# Fitting a nanobody to a putative Xre family protein

This site posed a problem of mixed chemistry: greasy side chains and a strand's polar backbone lay beside a helix rich in charged residues. Covering a nonpolar surface releases water favorably, but burying a polar group costs energy unless a partner replaces that water. The target was a putative Xre family DNA-binding protein from Dermatophilaceae, and the binder was a nanobody of 116 residues.

Target sequence: MATFRGVIGSPEELGDAIRQGREIQGWSQRELAARLGVTQKWLWELEQGKPGLLMERLFAALREVDVTLNAEFRDPSYDDPVS

Starting binder: QVQLVESGGGLVQPGGRLRLSCAASGFDLSTVGSQWYRQSPGTERELVAAILKSGRFFDYGDSVKGRFTISRDNAKTTVYLEMNSLKPEDTATYYCSAREGRTRYWGRGTQVTVSS

Predicted structure:
Amino acid sequence: MATFRGVIGSPEELGDAIRQGREIQGWSQRELAARLGVTQKWLWELEQGKPGLLMERLFAALREVDVTLNAEFRDPSYDDPVS
Amino acid sequence: QVQLVESGGGLVQPGGRLRLSCAASGFDLSTVGSQWYRQSPGTERELVAAILKSGRFFDYGDSVKGRFTISRDNAKTTVYLEMNSLKPEDTATYYCSAREGRTRYWGRGTQVTVSS
């Protein structure tokens, strides 16, 4: 079973997780932005970890109350293992 | 050209620890996923640990979860496998692997033997 996991503790790490999930789907930033109804610039900023004030406050709050977010990705091919 | 060279294997007592290193040359590790596999005589290679190209997402074989940790150095030239609480069942040749696109590269392997 190929299930990848990582901790998300900052806007930068959240952006990395979103980009990784998008790439697993095979989508461009433009395609994901269209699916979400947002501009490509907005998605680019999200993936780069350039959050607005909301995101900064969100992660600050999580840190204060010791709540940890985790990402989980399934890779159904996992086409590496043995051959 | 990618070249992967493992080091850090050896003989250790049960409950011991080792740190394996895999030196990569020929490209930046941020462009590939990296993995550790192991193989005992008469068995197929099995996945031990994997790290995605961002360096932040991981998978582990069930038998090593909580005992082994895959990581990557800041310069992105070396992948590590920290092995703690070693058991005789961990005895195997350990191989570093990286995948670029559809091409997979393997190191030559390093032997780990856990024996009292």

All structures and outcomes here were predicted by a model, and none was tested experimentally. Numbering runs sequentially along each chain, not by an antibody scheme. Every swap was made in the binder, and each trial was compared with the parent, the best design up to that point. The parent changed only when a variant beat it.

## Trial 1: p.Leu29Phe, p.Gly33Ser, p.Ser34Met

According to the prediction, the variant with these CDR1 swaps bound better than the starting design, and it became the parent. Binder Gly33 had made no steady contact, whereas Ser33 hydrogen-bonded to target Tyr78. Positions 29 and 34 had no lasting target contact before or after.

Elsewhere, binder Ser54 gained a hydrogen bond to target Asp16, and binder Asp59 a salt bridge to target Arg5. Binder Arg99 traded its salt bridge with target Asp80 for a hydrogen bond to Ser77. The new serine hydroxyl plausibly helped, but its share could not be separated from the other swaps.

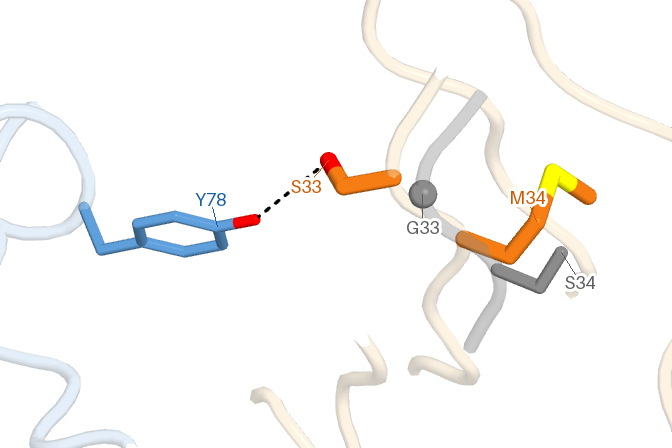
Binder swaps p.Gly33Ser and p.Ser34Met with target Tyr78, showing old side chains in gray, new ones in orange and the target in blue. Throughout, dashed lines are the polar contacts of just the one model drawn; the text goes by what most predictions agree on, which may be fewer bonds.

## Trial 2: p.Arg56Asn, p.Arg102Thr

This pair was flagged as probably binding more loosely than the parent. In CDR2, Arg56 had rested against target Glu13, while the shorter, neutral asparagine only grazed the target. Position 102, in CDR3, made no steady contact either way. Binder Gln35 also lost its hydrogen bond to target Tyr78, and binder Asp59 its salt bridge to target Arg5. A long, positive side chain may have suited this acidic stretch of helix better.

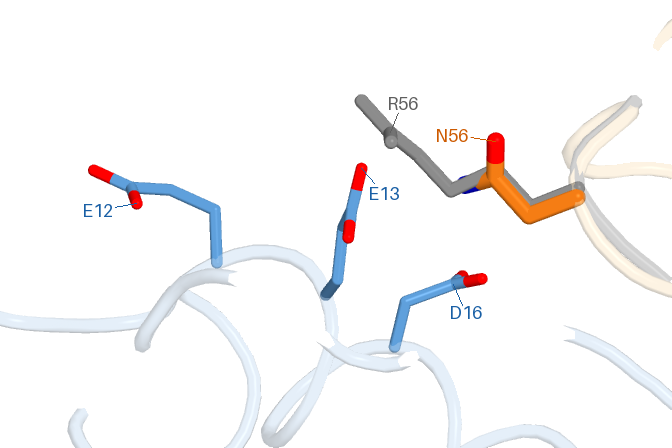
Binder swap p.Arg56Asn with target Glu12, Glu13 and Asp16.

## Trial 3: p.Ile51Leu, p.Lys53Gly, p.Phe58Ile

Set against the parent, these CDR2 swaps gave far worse predicted binding. Binder Lys53 had formed a salt bridge with target Glu23, despite lying near the like-charged Arg19. Glycine merely brushed target Gln20, and the bridge from binder Asp59 to target Arg5 also disappeared. Position 51 still skimmed target Phe4, and position 58 kept its backbone hydrogen bond to Arg5. The lost charge pairs offered the likeliest explanation, though glycine may also have loosened the loop.

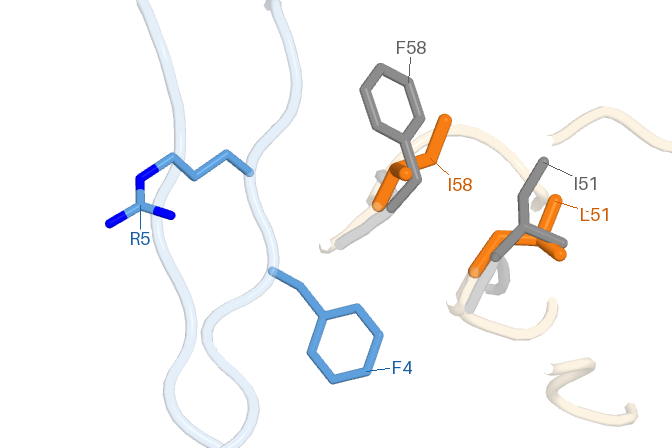
Binder swaps p.Phe58Ile and p.Ile51Leu with target Phe4 and Arg5.

## Trial 4: p.Phe29Leu, p.Phe58Tyr, p.Arg99Lys

With these swaps, the binder was expected to bind about as strongly as the parent, which stayed in place. In CDR3, Lys99 reproduced arginine's hydrogen bond to target Ser77 and its packing against Ser77 and Tyr78, as another long, positive residue might. Binder Tyr58 kept the backbone bond, and position 29 still lacked a steady partner. Binder Arg56 gained a salt bridge to target Glu12 and contact with Asp16, perhaps offsetting the hydrogen bond that binder Ser54 lost.

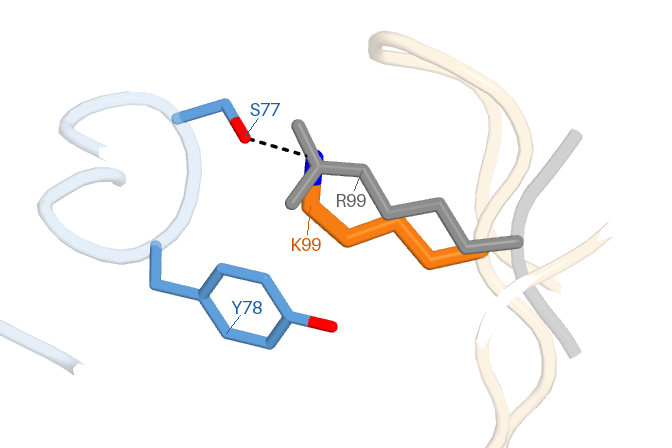
Binder swap p.Arg99Lys with target Ser77 and Tyr78.

## Trial 5: p.Val32Ala, p.Phe58Thr, p.Arg102Thr

The prediction put this variant's binding about level with the parent's, so it was not kept. Binder positions 32 and 102 had no steady contacts in either form. Thr58 bonded to target Arg5 just as phenylalanine had. That bond joined backbone to backbone, which probably explained why the aromatic ring could be spared.

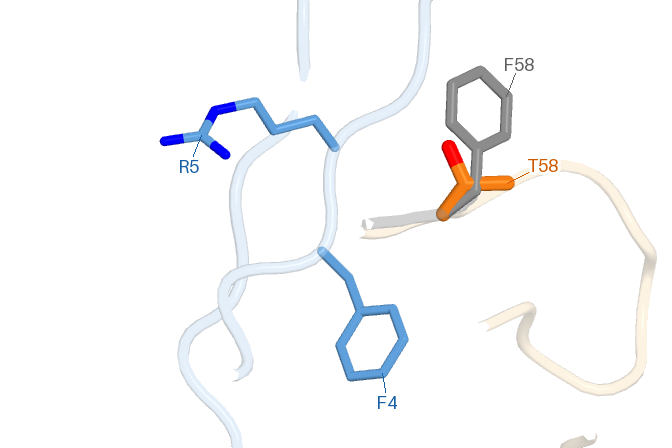
Binder swap p.Phe58Thr with target Phe4 and Arg5.

## Trial 6: p.Leu52Ile, p.Lys53Tyr, p.Phe57Ser

These swaps were flagged as probably making binding far looser than the parent's. The variant could not be placed reliably on the target, leaving only the old contacts as evidence. Binder Phe57, in CDR2, had nestled among target Arg5, Gly6, Asp16, Ala17 and Phe73, spanning strands and helix. A small, polar serine could hardly fill that space. However, binder Leu52, which had touched target Phe4 and Gln20, and the salt-bridging Lys53 changed too.

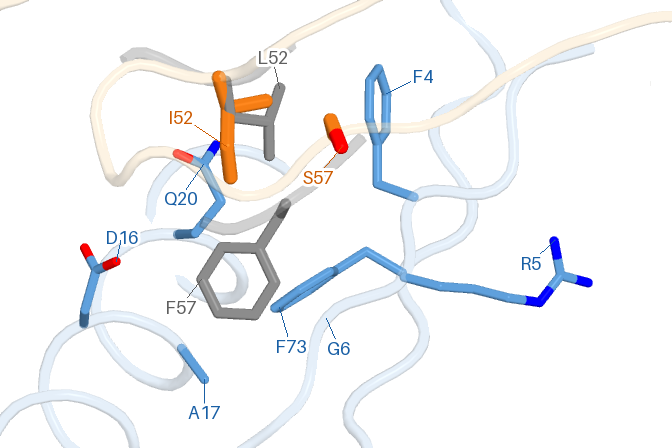
Binder swaps p.Phe57Ser and p.Leu52Ile, laid onto the parent's pose, with target residues including Phe4, Ala17, Gln20 and Phe73.

## Trial 7: p.Lys53Arg, p.Phe57Leu, p.Arg99Tyr

Compared with the parent, this combination came out far worse in computed binding. No dependable pose emerged. Arginine preserved the charge at binder position 53, but leucine lacked the broad, flat face of Phe57, and tyrosine replaced the flexible Arg99 that had reached target Ser77 and Tyr78. Hydrophobicity alone may have been insufficient at position 57, though this trial could not establish that.

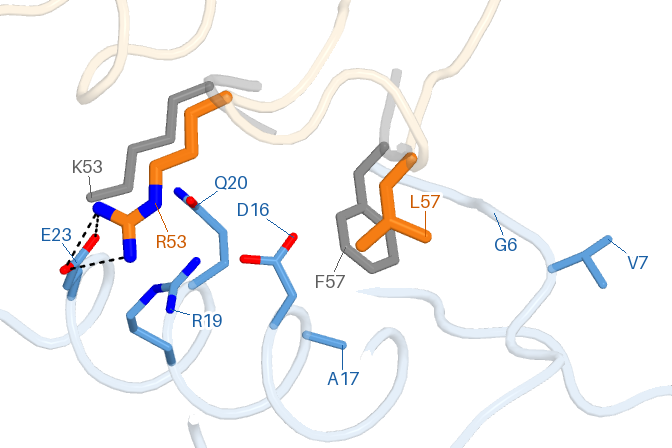
Binder swaps p.Phe57Leu and p.Lys53Arg with target residues including Gly6, Ala17, Arg19 and Glu23.

## Trial 8: p.Gln35Leu, p.Lys53Tyr

Given these swaps, the binder was expected to bind far less strongly than the parent. Its placement was uncertain. In CDR1, Gln35 had both leaned on target Tyr78 and hydrogen-bonded to it, a bond that leucine's side chain cannot make. Tyrosine at 53 removed the charge that had paired with target Glu23. Losing polar partners in separate regions may have compounded the damage.

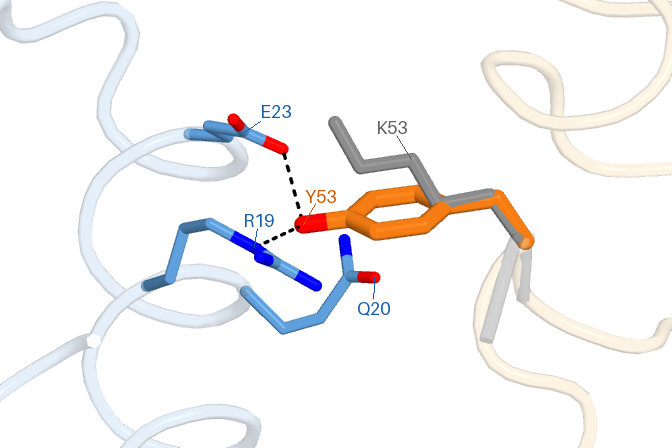
Binder swap p.Lys53Tyr with target Arg19, Gln20 and Glu23.

## Trial 9: p.Leu52Phe, p.Arg99Asn

The model marked this pair as probably binding much more loosely than the parent, and gave no trustworthy pose. Binder Leu52 had fitted against target Phe4 and Gln20, where a rigid ring might have been too bulky. Asparagine at 99 might have been too short to reach target Ser77 and Tyr78 as arginine and lysine had. Either swap could have been responsible.

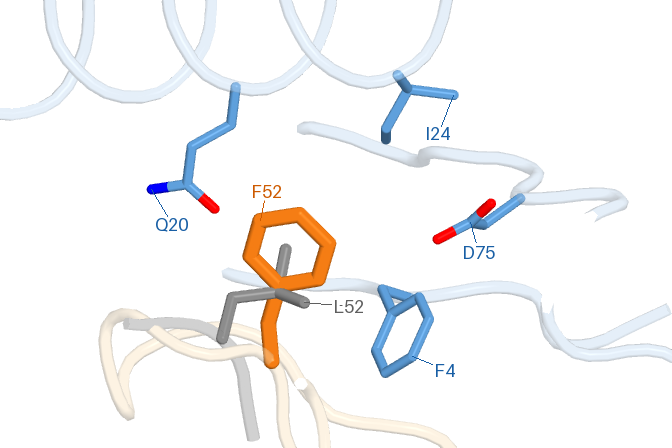
Binder swap p.Leu52Phe with target Phe4, Gln20, Ile24 and Asp75.

## Trial 10: p.Phe57Val, p.Phe58Met, p.Asp59Glu

Relative to the parent, these adjacent swaps left predicted binding far worse. The new contacts could not be assigned. Binder Asp59 had hydrogen-bonded to the backbone of target Thr3, lain against Thr3 and Phe4, and paired with Arg5. Glutamate kept the charge, but its extra length could have upset that geometry, while valine offered much less surface than Phe57. Position 58, already tolerant of change, was a weaker suspect.

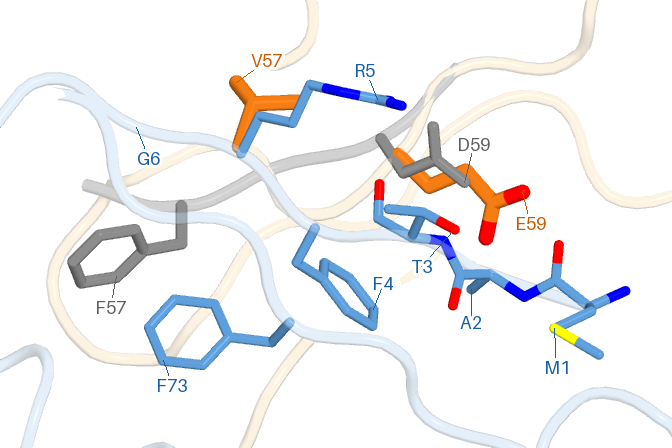
Binder swaps p.Phe57Val and p.Asp59Glu, laid onto the parent's pose, with target residues including Thr3, Phe4, Arg5 and Phe73.

## Trial 11: p.Ser54Lys, p.Phe57Leu, p.Asp59Tyr

According to the prediction, this variant bound far worse than the parent. Its pose was again unresolved. The swaps removed the binder hydroxyl that had bonded to target Asp16, the ring at 57, and the negative charge facing target Arg5. Lys54 could in principle have paired with Asp16, but any such benefit was evidently outweighed.

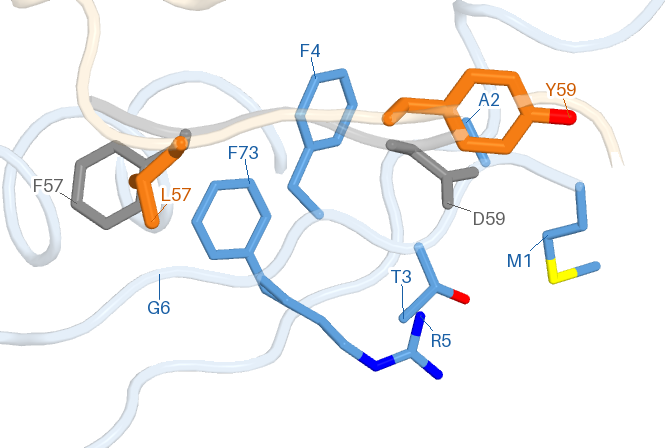
Binder swaps p.Phe57Leu and p.Asp59Tyr with target residues including Thr3, Phe4, Arg5 and Phe73.

## Trial 12: p.Val32Ala, p.Arg104Gln

With this pair, the binder was expected to bind more strongly, and it became the new parent. Position 32 still made no steady contact. In CDR3, Arg104 had only brushed target Val82, and glutamine had no lasting partner. Framework Leu47 gained packing against target Tyr78. The swapped residues' own contacts did not explain the improvement, so the effect may have been indirect.

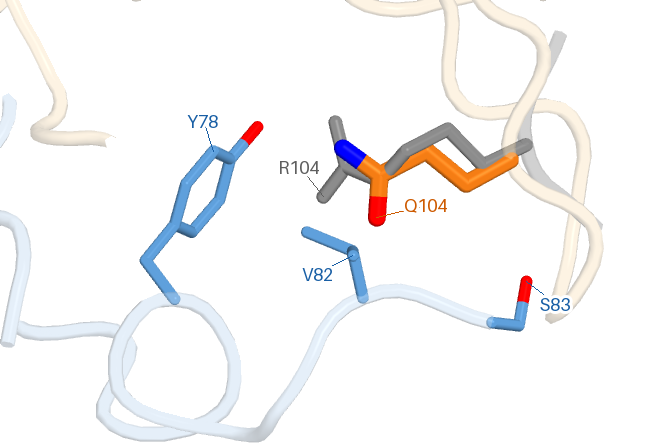
Binder swap p.Arg104Gln with target Tyr78, Val82 and Ser83.

## Trial 13: p.Lys53Tyr, p.Phe58Leu

This variant was flagged as a probably looser binder than the new parent. Tyr53 hydrogen-bonded to target Asp16 and Arg19 and lay against Arg19 and Gln20, but gave up the salt bridge to Glu23. Binder Leu58 retained the backbone bond. Elsewhere, binder Arg45 met target Val82, while binder Ala50 lost touch with target Tyr78. The new interactions apparently failed to repay those lost.

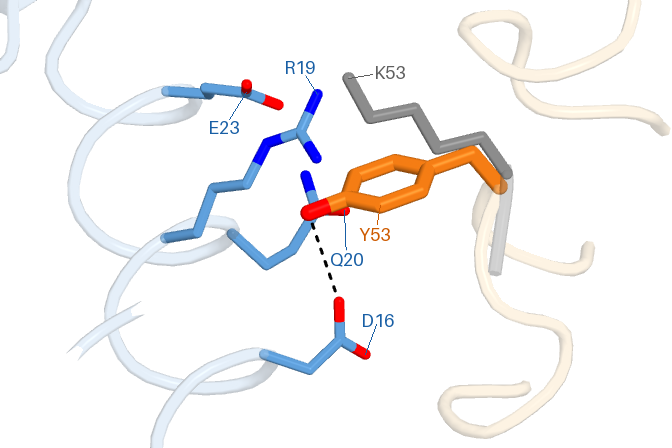
Binder swap p.Lys53Tyr with target Asp16, Arg19, Gln20 and Glu23.

## Trial 14: p.Ala50Leu, p.Leu52Lys, p.Ser54Thr

Against the parent, these CDR2 swaps gave worse computed binding. Leu50 touched target Phe4 and Tyr78 as alanine had, and Thr54 kept the hydrogen bond to target Asp16. Lys52 stayed on target Phe4 and gained a salt bridge to Asp75, but left Gln20. Binder Leu47, Phe57 and Asp59 lost packing with target Tyr78, Ala71 and Phe4, respectively. Placing a charge beside a greasy patch, or crowding it with Leu50, may have cost more than the bridge returned.

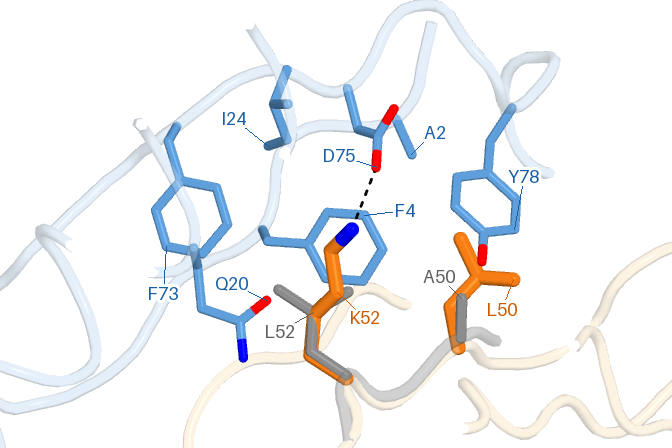
Binder swaps p.Leu52Lys and p.Ala50Leu with target residues including Phe4, Gln20, Asp75 and Tyr78.

## Trial 15: p.Lys53Ser, p.Phe58Ser, p.Glu100Thr

In the prediction, this variant bound much like the parent, which was retained. Binder Ser53 replaced the salt bridge with hydrogen bonds to target Arg19, Gln20 and Glu23, and removed the positive charge near Arg19. Unlike glycine or tyrosine, it still engaged Glu23, perhaps explaining why it was tolerated. Binder Ser58 preserved the backbone bond, and CDR3 position 100 had no steady contact either way.

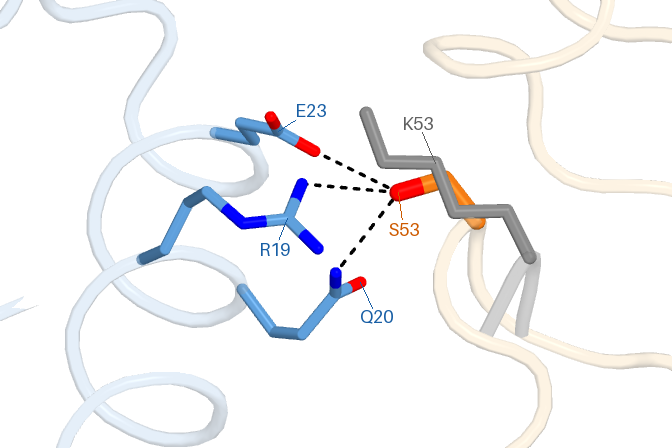
Binder swap p.Lys53Ser with target Arg19, Gln20 and Glu23.

## Trial 16: p.Thr31Glu, p.Phe58Thr, p.Arg102Thr

These swaps were flagged as probably tightening binding over the parent, and all were carried forward. Binder positions 31 and 102 made no steady contacts before or after, and Thr58 kept the backbone bond. Binder Arg56 gained a salt bridge to target Glu12, while binder Ala50 lost contact with target Tyr78. Both threonines had been part of the neutral trial 5, hinting at an indirect role for Glu31 in CDR1, but the differing backgrounds left this unproven.

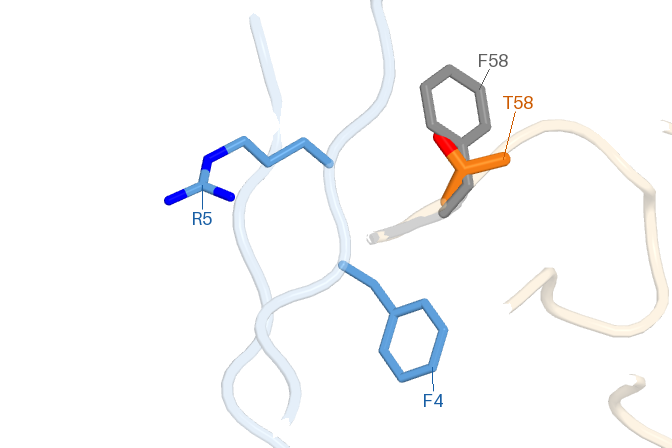
Binder swap p.Phe58Thr with target Phe4 and Arg5.

## Trial 17: p.Ser33Arg, p.Ile51Trp, p.Phe57Ala

So altered, the binder was expected to bind far less strongly than the parent. No convincing pose was found. Alanine would probably have left a cavity where binder Phe57 had met target residues including Ile8, Ala17, Ala71 and Phe73. Arg33 also replaced the hydroxyl that had bonded to target Tyr78, and Trp51 added considerable bulk, so the cause could not be isolated.

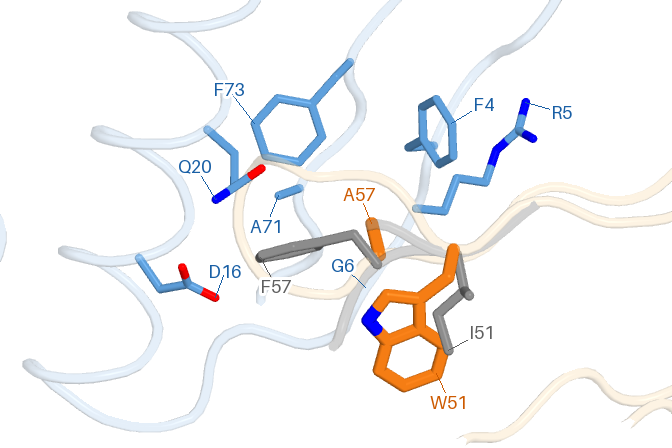
Binder swaps p.Phe57Ala and p.Ile51Trp, laid onto the parent's pose, with target residues including Phe4, Gly6, Ala71 and Phe73.

## What this target wants from a binder

The best design came from trial 16. It carried p.Leu29Phe, p.Thr31Glu, p.Val32Ala, p.Gly33Ser, p.Ser34Met, p.Phe58Thr, p.Arg102Thr and p.Arg104Gln. Its predicted binding was far better than the starting design's, with moderate confidence in the interface.

Final binder: QVQLVESGGGLVQPGGRLRLSCAASGFDFSEASMQWYRQSPGTERELVAAILKSGRFTDYGDSVKGRFTISRDNAKTTVYLEMNSLKPEDTATYYCSAREGTTQYWGRGTQVTVSS

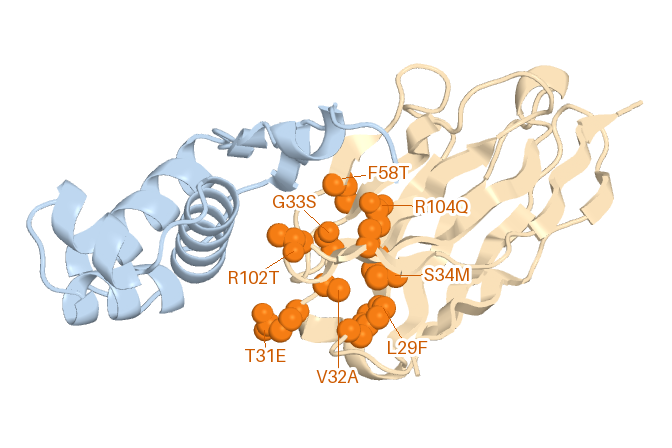
The final complex, with the target in pale blue, the binder in pale orange and side chains that differ from the start as orange spheres.

The predictions favored an interface centered on CDR2, with aromatic Phe57 between the target's strands and helix, and small Ala50 and aliphatic Leu52 against target Phe4. Around this core they favored matched polar partners: binder Arg56 for target Glu12 and Asp16, a hydroxyl at 54 for Asp16, lysine or serine at 53 for Glu23, and binder Asp59 for target Thr3 and Arg5. Position 58 bonded through its backbone and accepted varied side chains.

A second patch surrounded target Tyr78, with hydrogen bonds from binder Ser33 and Gln35, packing from Leu47, and a long, positive residue at 99 that also reached target Ser77. Framework Tyr37 and Trp106 covered target Val82.

The predictions disfavored every variant that replaced binder Phe57, Leu52 or Asp59, put glycine or tyrosine at 53, or removed the charge at 56 or 99. Those swaps always came with others, so each warning remained an inference.